# Nanobody side chains against a Gilvimarinus TusA family protein

How do you grip a mostly helical surface where greasy side chains sit right beside charged ones? That is the problem posed by this site on a TusA family sulfurtransferase from Gilvimarinus. A binder has to cover leucine, proline and tyrosine without stranding a neighbouring lysine, arginine or aspartate away from water.

Target sequence: MTKIDPSSSLPSATLVDARQLRCPMPLLRAKQAMRPLAVGDQIEVRATDAGSVRDFHAYVQLAGHQMIEFIDMGDEYVYLIEKGGAV

Starting nanobody (124 residues): QVQLVESGGGLVQAGGSLRLSCAASERTSSIVQMGWFRQAPGKEREFVAAILLDLPYTDYADSVKGRFTISRDNNKNTISLQMNSLKPEDTAVYYCAASEEEGYSTAVGFYDHWGQGTQVTVSS

Folding the sequences together gives this model.
């Protein structure tokens, strides 16, 4: 699946590059990126570790965030996650 | 200042079980990781298990996978180590540890805070 060119007028998410990192490093980078954001702000995480699929779905539930979009591109995964309120 | 207090050590027959606990005197937002290490006489302190705070990740040394389980009590600042199918080679002093450093590591030097240790002795 091909990601749409971000030159559109859509709200931008904070990019989190976690490609070629093994668990738990993608989660740690996502948590760090979320820290300064407001509720409703979004991150876009790119990861290549297949274990990240389970990890990010568990992470959004644990943290009270929302998975807006998940794309499995075969050898890369993209997660669009919206920051939620405290659980 | 964070203080860590271990409990639950003791003497057990091979094949038996023990549950270790580690209570933190306080939890700060800067603590990222907690874990268990062990040291047998004449050996270096070695990694046993780790858990990330606020993230769904645990890790284990290969020698304990499938036998030991690290967990966190959500209602208390306590982590636990359930040790099943214990073997004489598990005999050691077990230490609770915590790190404020961002990232993840199983190296002894990554951890900033240590407990005093609790003895586990497994007889054959």
């Amino acid at each position: 699946m091909t990601k749409i060119d971000p030159s559109s007028s859509l709200p931008s998410a904070t990019l989190v590059d976690a490609r070629q990192l093994r668990c738990p490093m993608p989660l740690l980078r996502a948590k760090q990126a979320m820290r300064p954001l407001a509720v409703g702000d979004q991150i876009e995480v790119r990861a290549t570790d297949a274990g990240s699929v389970r990890d990010f779905h568990a992470y959004v539930q644990l943290a009270g965030h929302q998975m807006i979009e998940f794309i499995d591109m075969g050898d890369e995964y993209v997660y669009l996650i919206e920051k939620g309120g405290a659980v | 200042q964070v203080q860590l207090v271990e409990s639950g050590g003791g003497l057990v027959q091979a094949g038996g079980s023990l549950r270790l606990s580690c209570a933190a005197s306080e939890r700060t937002s800067s603590i990222v990781q907690m874990g268990w290490f062990r040291q047998a006489p004449g050996k270096e302190r070695e990694f046993v298990a780790a858990i990330l705070l606020d993230l769904p990740y645990t890790d284990y040394a290969d020698s304990v996978k499938g036998r030991f389980t690290i967990s966190r009590d959500n209602n208390k600042n306590t982590i636990s180590l359930q040790m099943n199918s214990l073997k004489p080679e598990d005999t050691a002093v077990y230490y609770c540890a915590a790190s404020e450093e961002e990232g993840y590591s199983t190296a002894v030097g990554f951890y900033d805070h240590w407990g005093q240790g609790t003895q586990v002795t497994v007889s054959s």

All structures and binding effects here are computed predictions, and none is a measurement. Numbering runs sequentially along each chain and follows no antibody scheme.

At the start, the binder's CDR2 lays L52, L55, P56 and Y57 across target C23, P24, L27, L28, K31, A58 and Y59. In CDR3, Y104 also meets target P24, and E102 forms a salt bridge with target R35. Every swap is in the binder, and each mutant is compared with the reference, meaning the best design so far.

1. L53V, in CDR2, scores above the starting design. The leucine has no steady contact, whereas the valine's backbone hydrogen-bonds to target K31. Since the bond uses the main chain, the shorter, beta-branched residue probably helps by adjusting how the loop sits. This mutant becomes the reference.

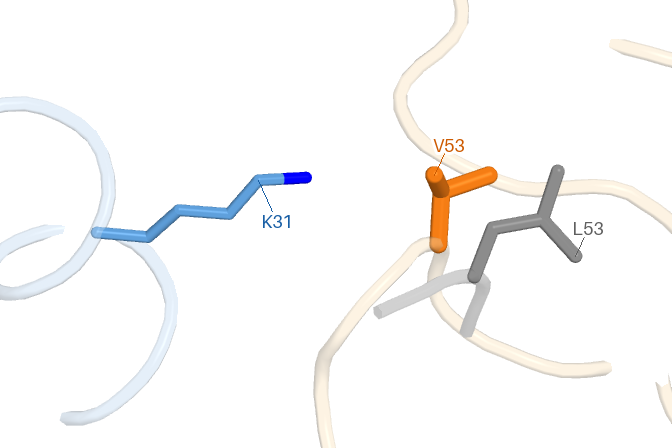
L53V beside target K31, with the old side chain gray, the new one orange and target residues blue. Dashes in these pictures mark polar contacts in a single prediction; the text follows the consensus of the predictions, so the two can differ.

2. With V53W, L55V and Y104M together, predicted affinity falls steeply. In the reference, V53 bonds to target K31, L55 nestles among target L27, L28, K31 and Y59, and Y104 covers target P24. The mutant cannot be placed reliably, and with three contact positions altered, no single swap can be blamed.

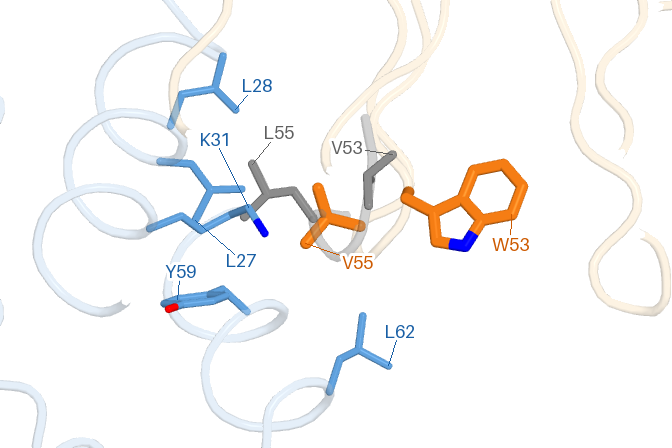
L55V and V53W with target L27, L28, K31, Y59 and L62.

3. P56F, in CDR2, underperforms badly in silico. Proline rests against target L27, A58 and Y59, while phenylalanine meets target L62 and A63 instead. Binder D54 gains a salt bridge to target K31 and binder Y57 reaches target L27 and D55, but V53 loses its hydrogen bond. The larger ring seems to displace the loop, and the new contacts do not compensate.

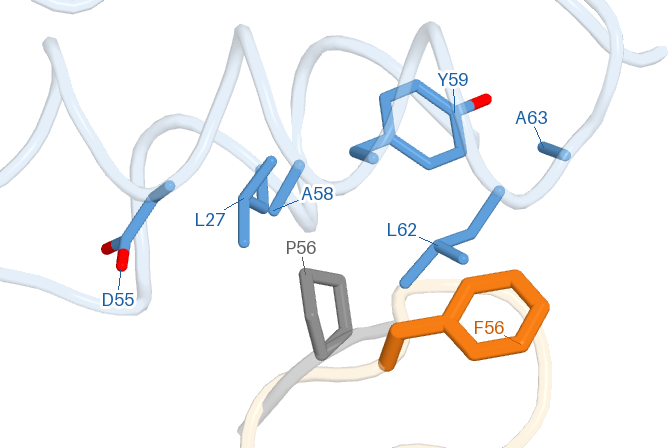
P56F among target L27, D55, A58, Y59, L62 and A63.

4. The CDR2 pair L52V and Y57Q scores far below the reference. L52 had been touching target P24 and L28, and Y57 target C23 and P24, but now no dependable binding mode emerges. Both swaps remove nonpolar surface around that proline, a plausible shared cost.

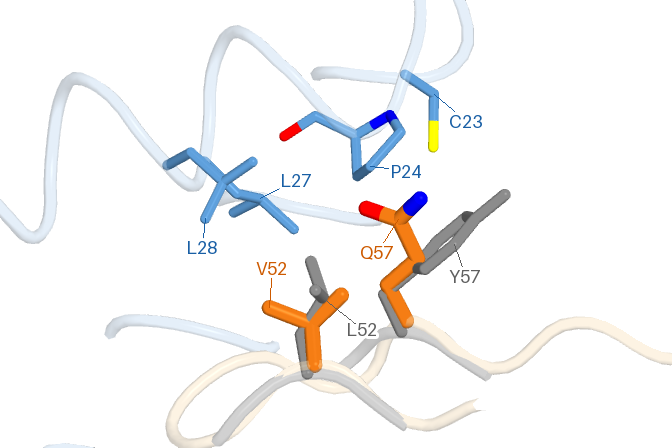
Y57Q and L52V, overlaid on the earlier pose, with target C23, P24, L27 and L28.

5. Combining S29F, L52Y and Y57F sends predicted affinity sharply down. S29, in CDR1, has no steady contact to lose, while the other two positions flank target P24. Tyrosine may be too bulky for the leucine's spot by target L28, but the modelled complex is too uncertain to separate the swaps.

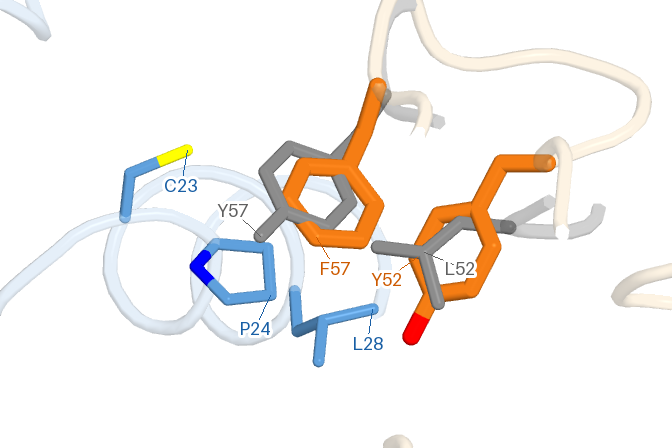
Y57F and L52Y near target C23, P24 and L28.

6. P56Y alone also scores far below the reference. Proline's fit against target L27, A58 and Y59 gives way to no trustworthy arrangement. With two aromatics now tried, the position appears to need a compact side chain, proline's backbone constraint, or both.

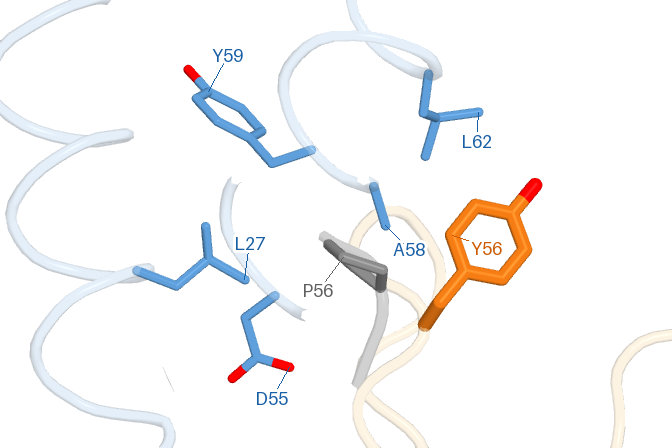
P56Y with target L27, D55, A58, Y59 and L62.

7. D54E, P56N and Y57T, all in CDR2, underperform heavily in silico. D54 only grazes target K31, Y59 and L62, but the other swaps replace nonpolar rings at the interface with small polar groups. That seems the likelier cost, though the mutant's placement is unresolved.

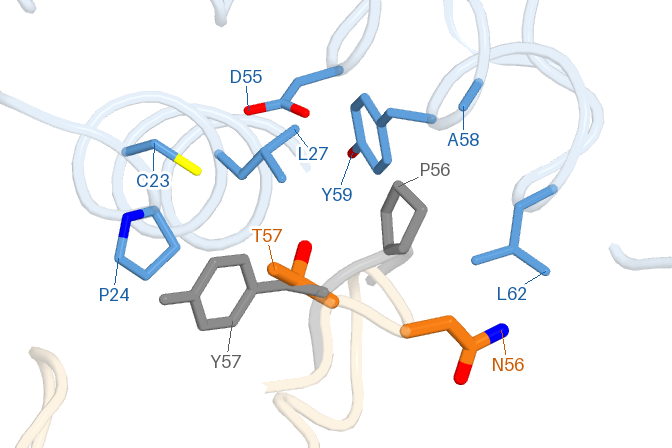
P56N and Y57T, overlaid on the earlier pose, near target C23, P24, L27, A58 and Y59.

8. For Y104M alone, predicted affinity falls a long way. The CDR3 tyrosine lies against target P24, and methionine yields no convincing complex. Aromatic faces pair well with proline rings, which a flexible chain may not reproduce. This swap could account for mutant 2 by itself, leaving V53W and L55V unjudged.

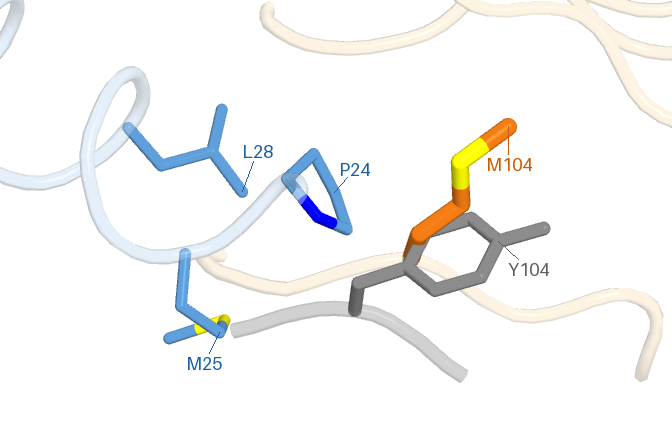
Y104M beside target P24, M25 and L28.

9. E102D with G103E, in CDR3, outperforms the reference in silico. Position 102 lies against target Q32 both before and after. G103 merely brushes target M25 and L28, whereas E103 makes real contact with M25. The added side chain may supply useful packing, but neither swap is tested alone. Both are carried forward.

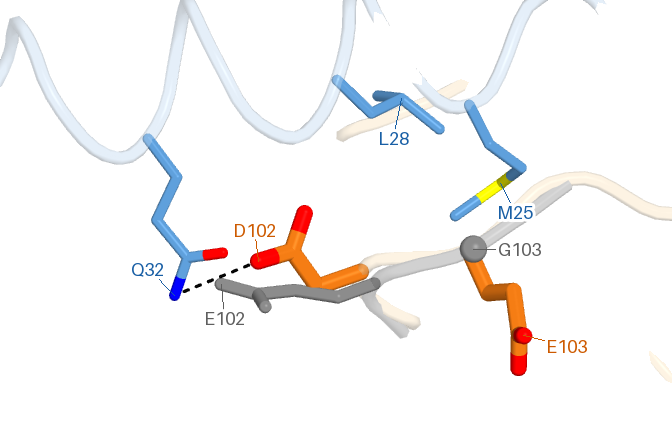
E102D and G103E with target M25, L28 and Q32.

10. Y111F leaves predicted affinity about level. Neither ring at this CDR3 position contacts the target steadily, so removing the hydroxyl has little to act on. The reference keeps its tyrosine.

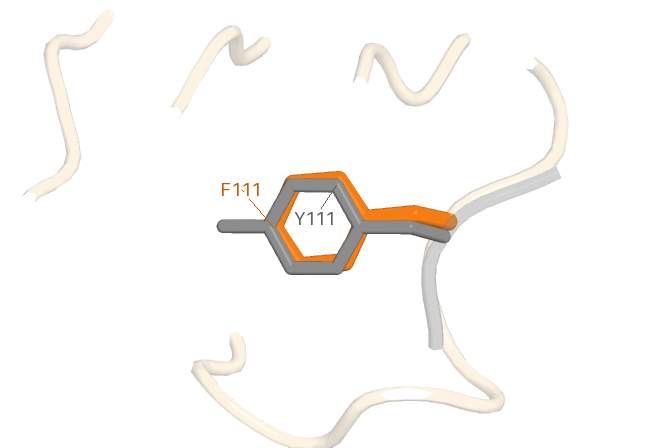
Y111F, with no target residue close enough to draw.

11. L55Y plus Y57R scores far below the reference, and the nanobody finds no clear seat. Tyrosine may crowd the leucine's niche among target L27, L28, K31 and Y59, while arginine brings a charge to nonpolar target C23 and P24. Either could be responsible.

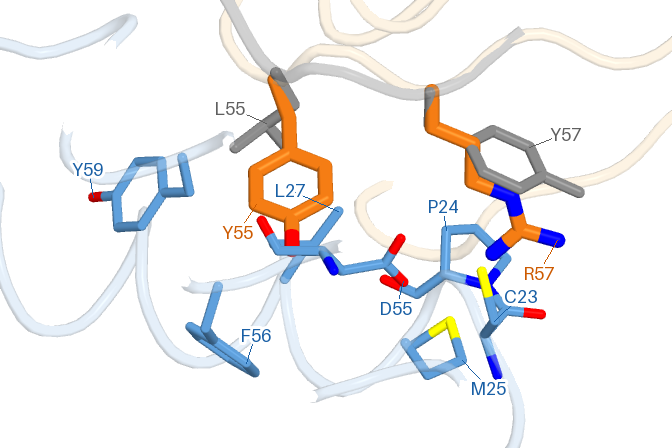
L55Y and Y57R, overlaid on the earlier pose, near target C23, P24, L27, D55 and Y59.

12. With Y57F, D102Y and V108E, predicted affinity rises. F57 keeps the contacts with target C23 and P24, so the hydroxyl looks dispensable and Y57F is an unlikely culprit in mutant 5. Y102 spans target K31 as well as Q32, and binder P56 adds target D55. Position 108, in CDR3, has no steady contact either way. A ring lying along the lysine's methylenes is an appealing explanation, but the credit is shared, and all three swaps enter the reference.

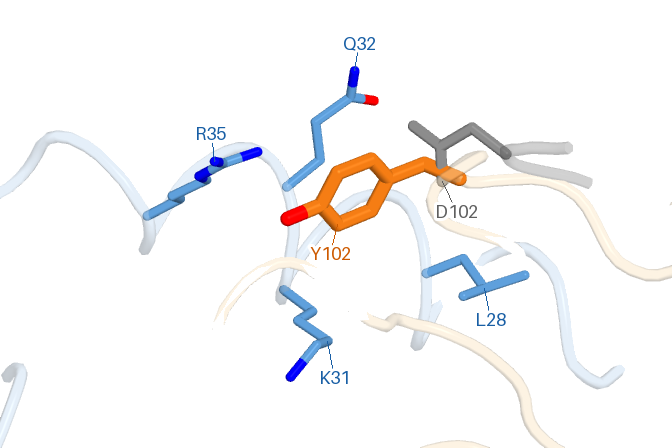
D102Y with target L28, K31, Q32 and R35.

13. V53K paired with P56F underperforms by a wide margin in silico. K53 only skims target K31, without the backbone hydrogen bond, and brings like charges close. F56 keeps just target A58, losing L27, D55 and Y59, and binder L55 slips off target L28. P56F was already costly alone, so the lysine's share is unclear.

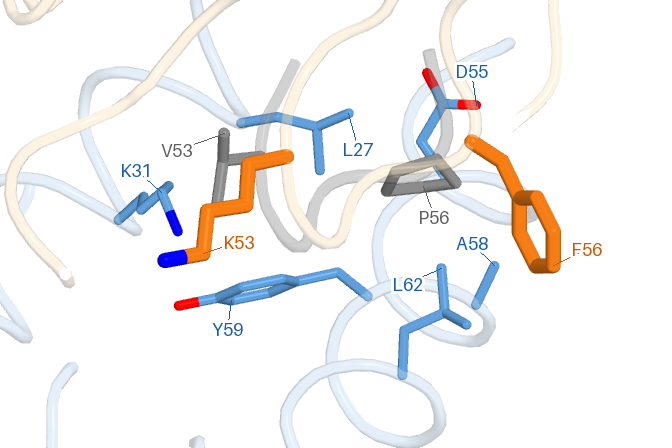
P56F and V53K with target L27, K31, D55, A58, Y59 and L62.

14. P56V scores far below the reference too. Valine is close to proline in size, yet it holds only target A58 and gives up L27, D55 and Y59. Being small and nonpolar appears insufficient, which points to proline's ring shape or its restraint of the backbone.

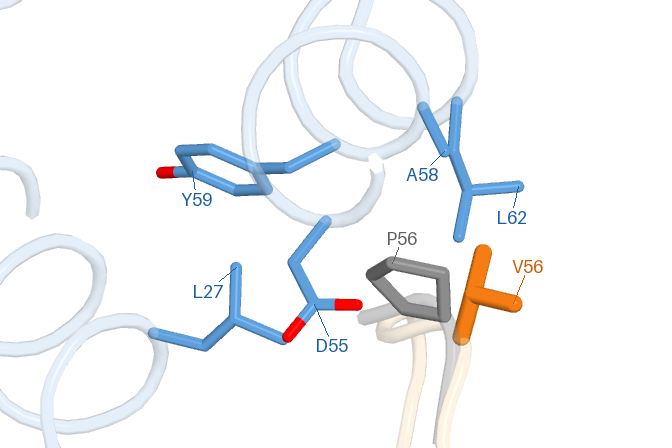
P56V among target L27, D55, A58, Y59 and L62.

15. S30E, in CDR1, scores about even with the reference. Serine only just reaches target R35, while glutamate forms a salt bridge with it. An ion pair at the rim may barely repay the cost of shedding water. The swap is not kept.

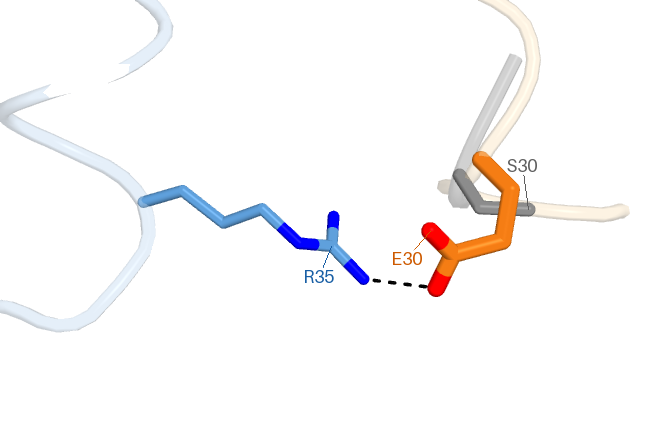
S30E beside target R35.

16. Under P56S, Y102R and Y104H, predicted affinity falls drastically and the binding geometry becomes uncertain. Serine removes the CDR2 proline, arginine puts positive charge where tyrosine meets target K31 and Q32, and histidine offers target P24 a smaller, more polar ring. Any of these could hurt.

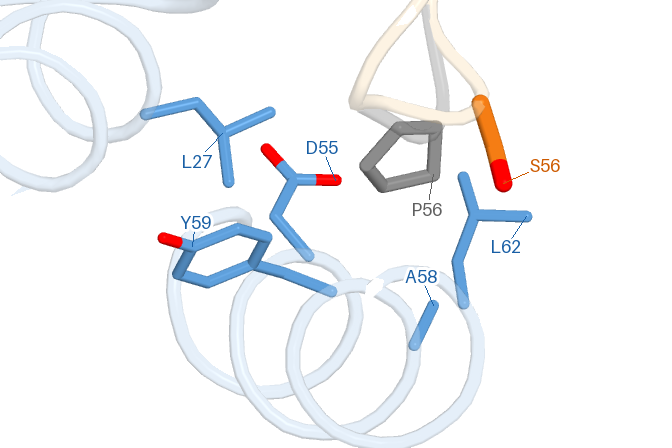
P56S, overlaid on the earlier pose, with target L27, D55, A58, Y59 and L62.

17. D54Y, L55P and F57L together score far below the reference, with no credible docking. A bulky ring replaces the aspartate skirting target K31, Y59, L62 and A63. Proline removes the leucine's reach toward target L27 and L28 and may distort CDR2, while position 57 loses its ring at target C23 and P24. The effects cannot be separated.

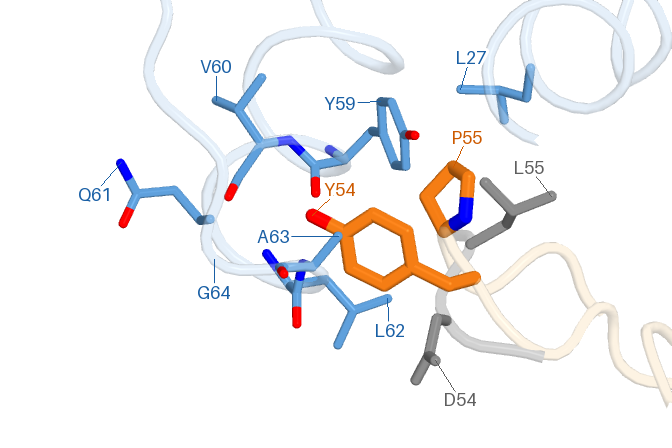
L55P and D54Y, overlaid on the earlier pose, near target L27, Y59, L62 and A63.

18. L52Y with Y104P underperforms severely in silico, and the model cannot settle on an interface. Both original residues touch target P24, and L52 also meets target L28. Enlarging one while removing the other's aromatic ring probably spoils the fit around that proline.

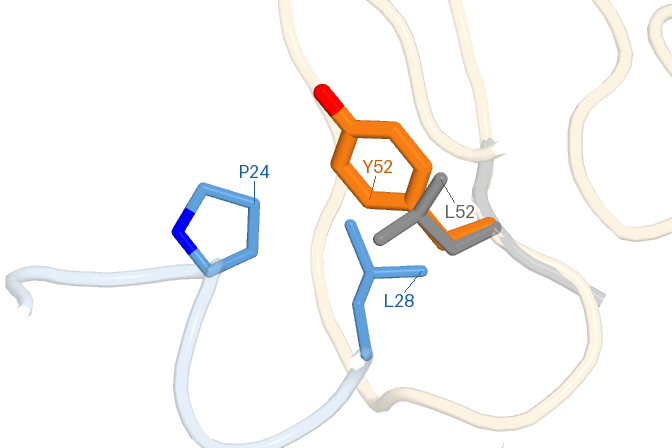
L52Y, overlaid on the earlier pose, with target P24 and L28.

The best design overall is mutant 12, which differs from the start by L53V, Y57F, E102Y, G103E and V108E. It scores far above the starting nanobody, and its interface is predicted with confidence.

Final sequence: QVQLVESGGGLVQAGGSLRLSCAASERTSSIVQMGWFRQAPGKEREFVAAILVDLPFTDYADSVKGRFTISRDNNKNTISLQMNSLKPEDTAVYYCAASEEYEYSTAEGFYDHWGQGTQVTVSS

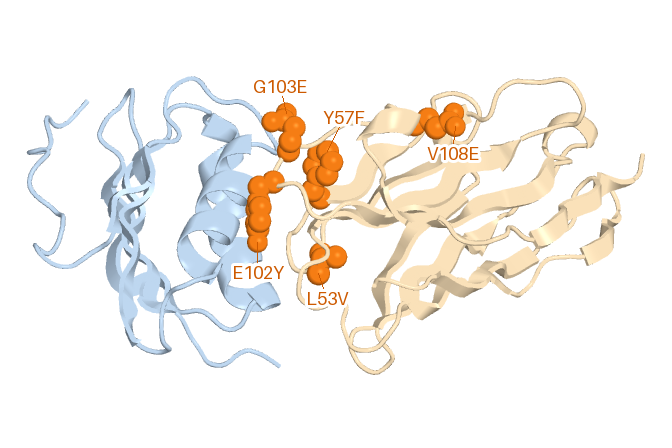
The whole final complex, with the target pale blue, the binder pale orange and the side chains that differ from the start as orange spheres.

So what does this target want? The predictions favor a closely fitted, largely nonpolar CDR2. Proline at binder position 56, against target L27, D55, A58 and Y59, has the strongest support, since every single replacement tried costs heavily. Valine at 53 goes with a backbone hydrogen bond to target K31. Leucines at 52 and 55 cover target L28 and its neighbours, though they are only ever replaced alongside other swaps.

Around target P24, the predictions favor aromatic rings: tyrosine at binder 104, and phenylalanine or tyrosine at 57. At the edge, the best design uses Y102 against target K31 and Q32 and E103 against target M25, each introduced as part of a group.

By the same predictions, avoid replacing binder P56 or giving up the ring at 104, and be wary of extra bulk at 52 and 55 or nonaromatic residues at 57. Expect little from a rim salt bridge between binder position 30 and target R35, or from trimming the hydroxyl off binder Y111.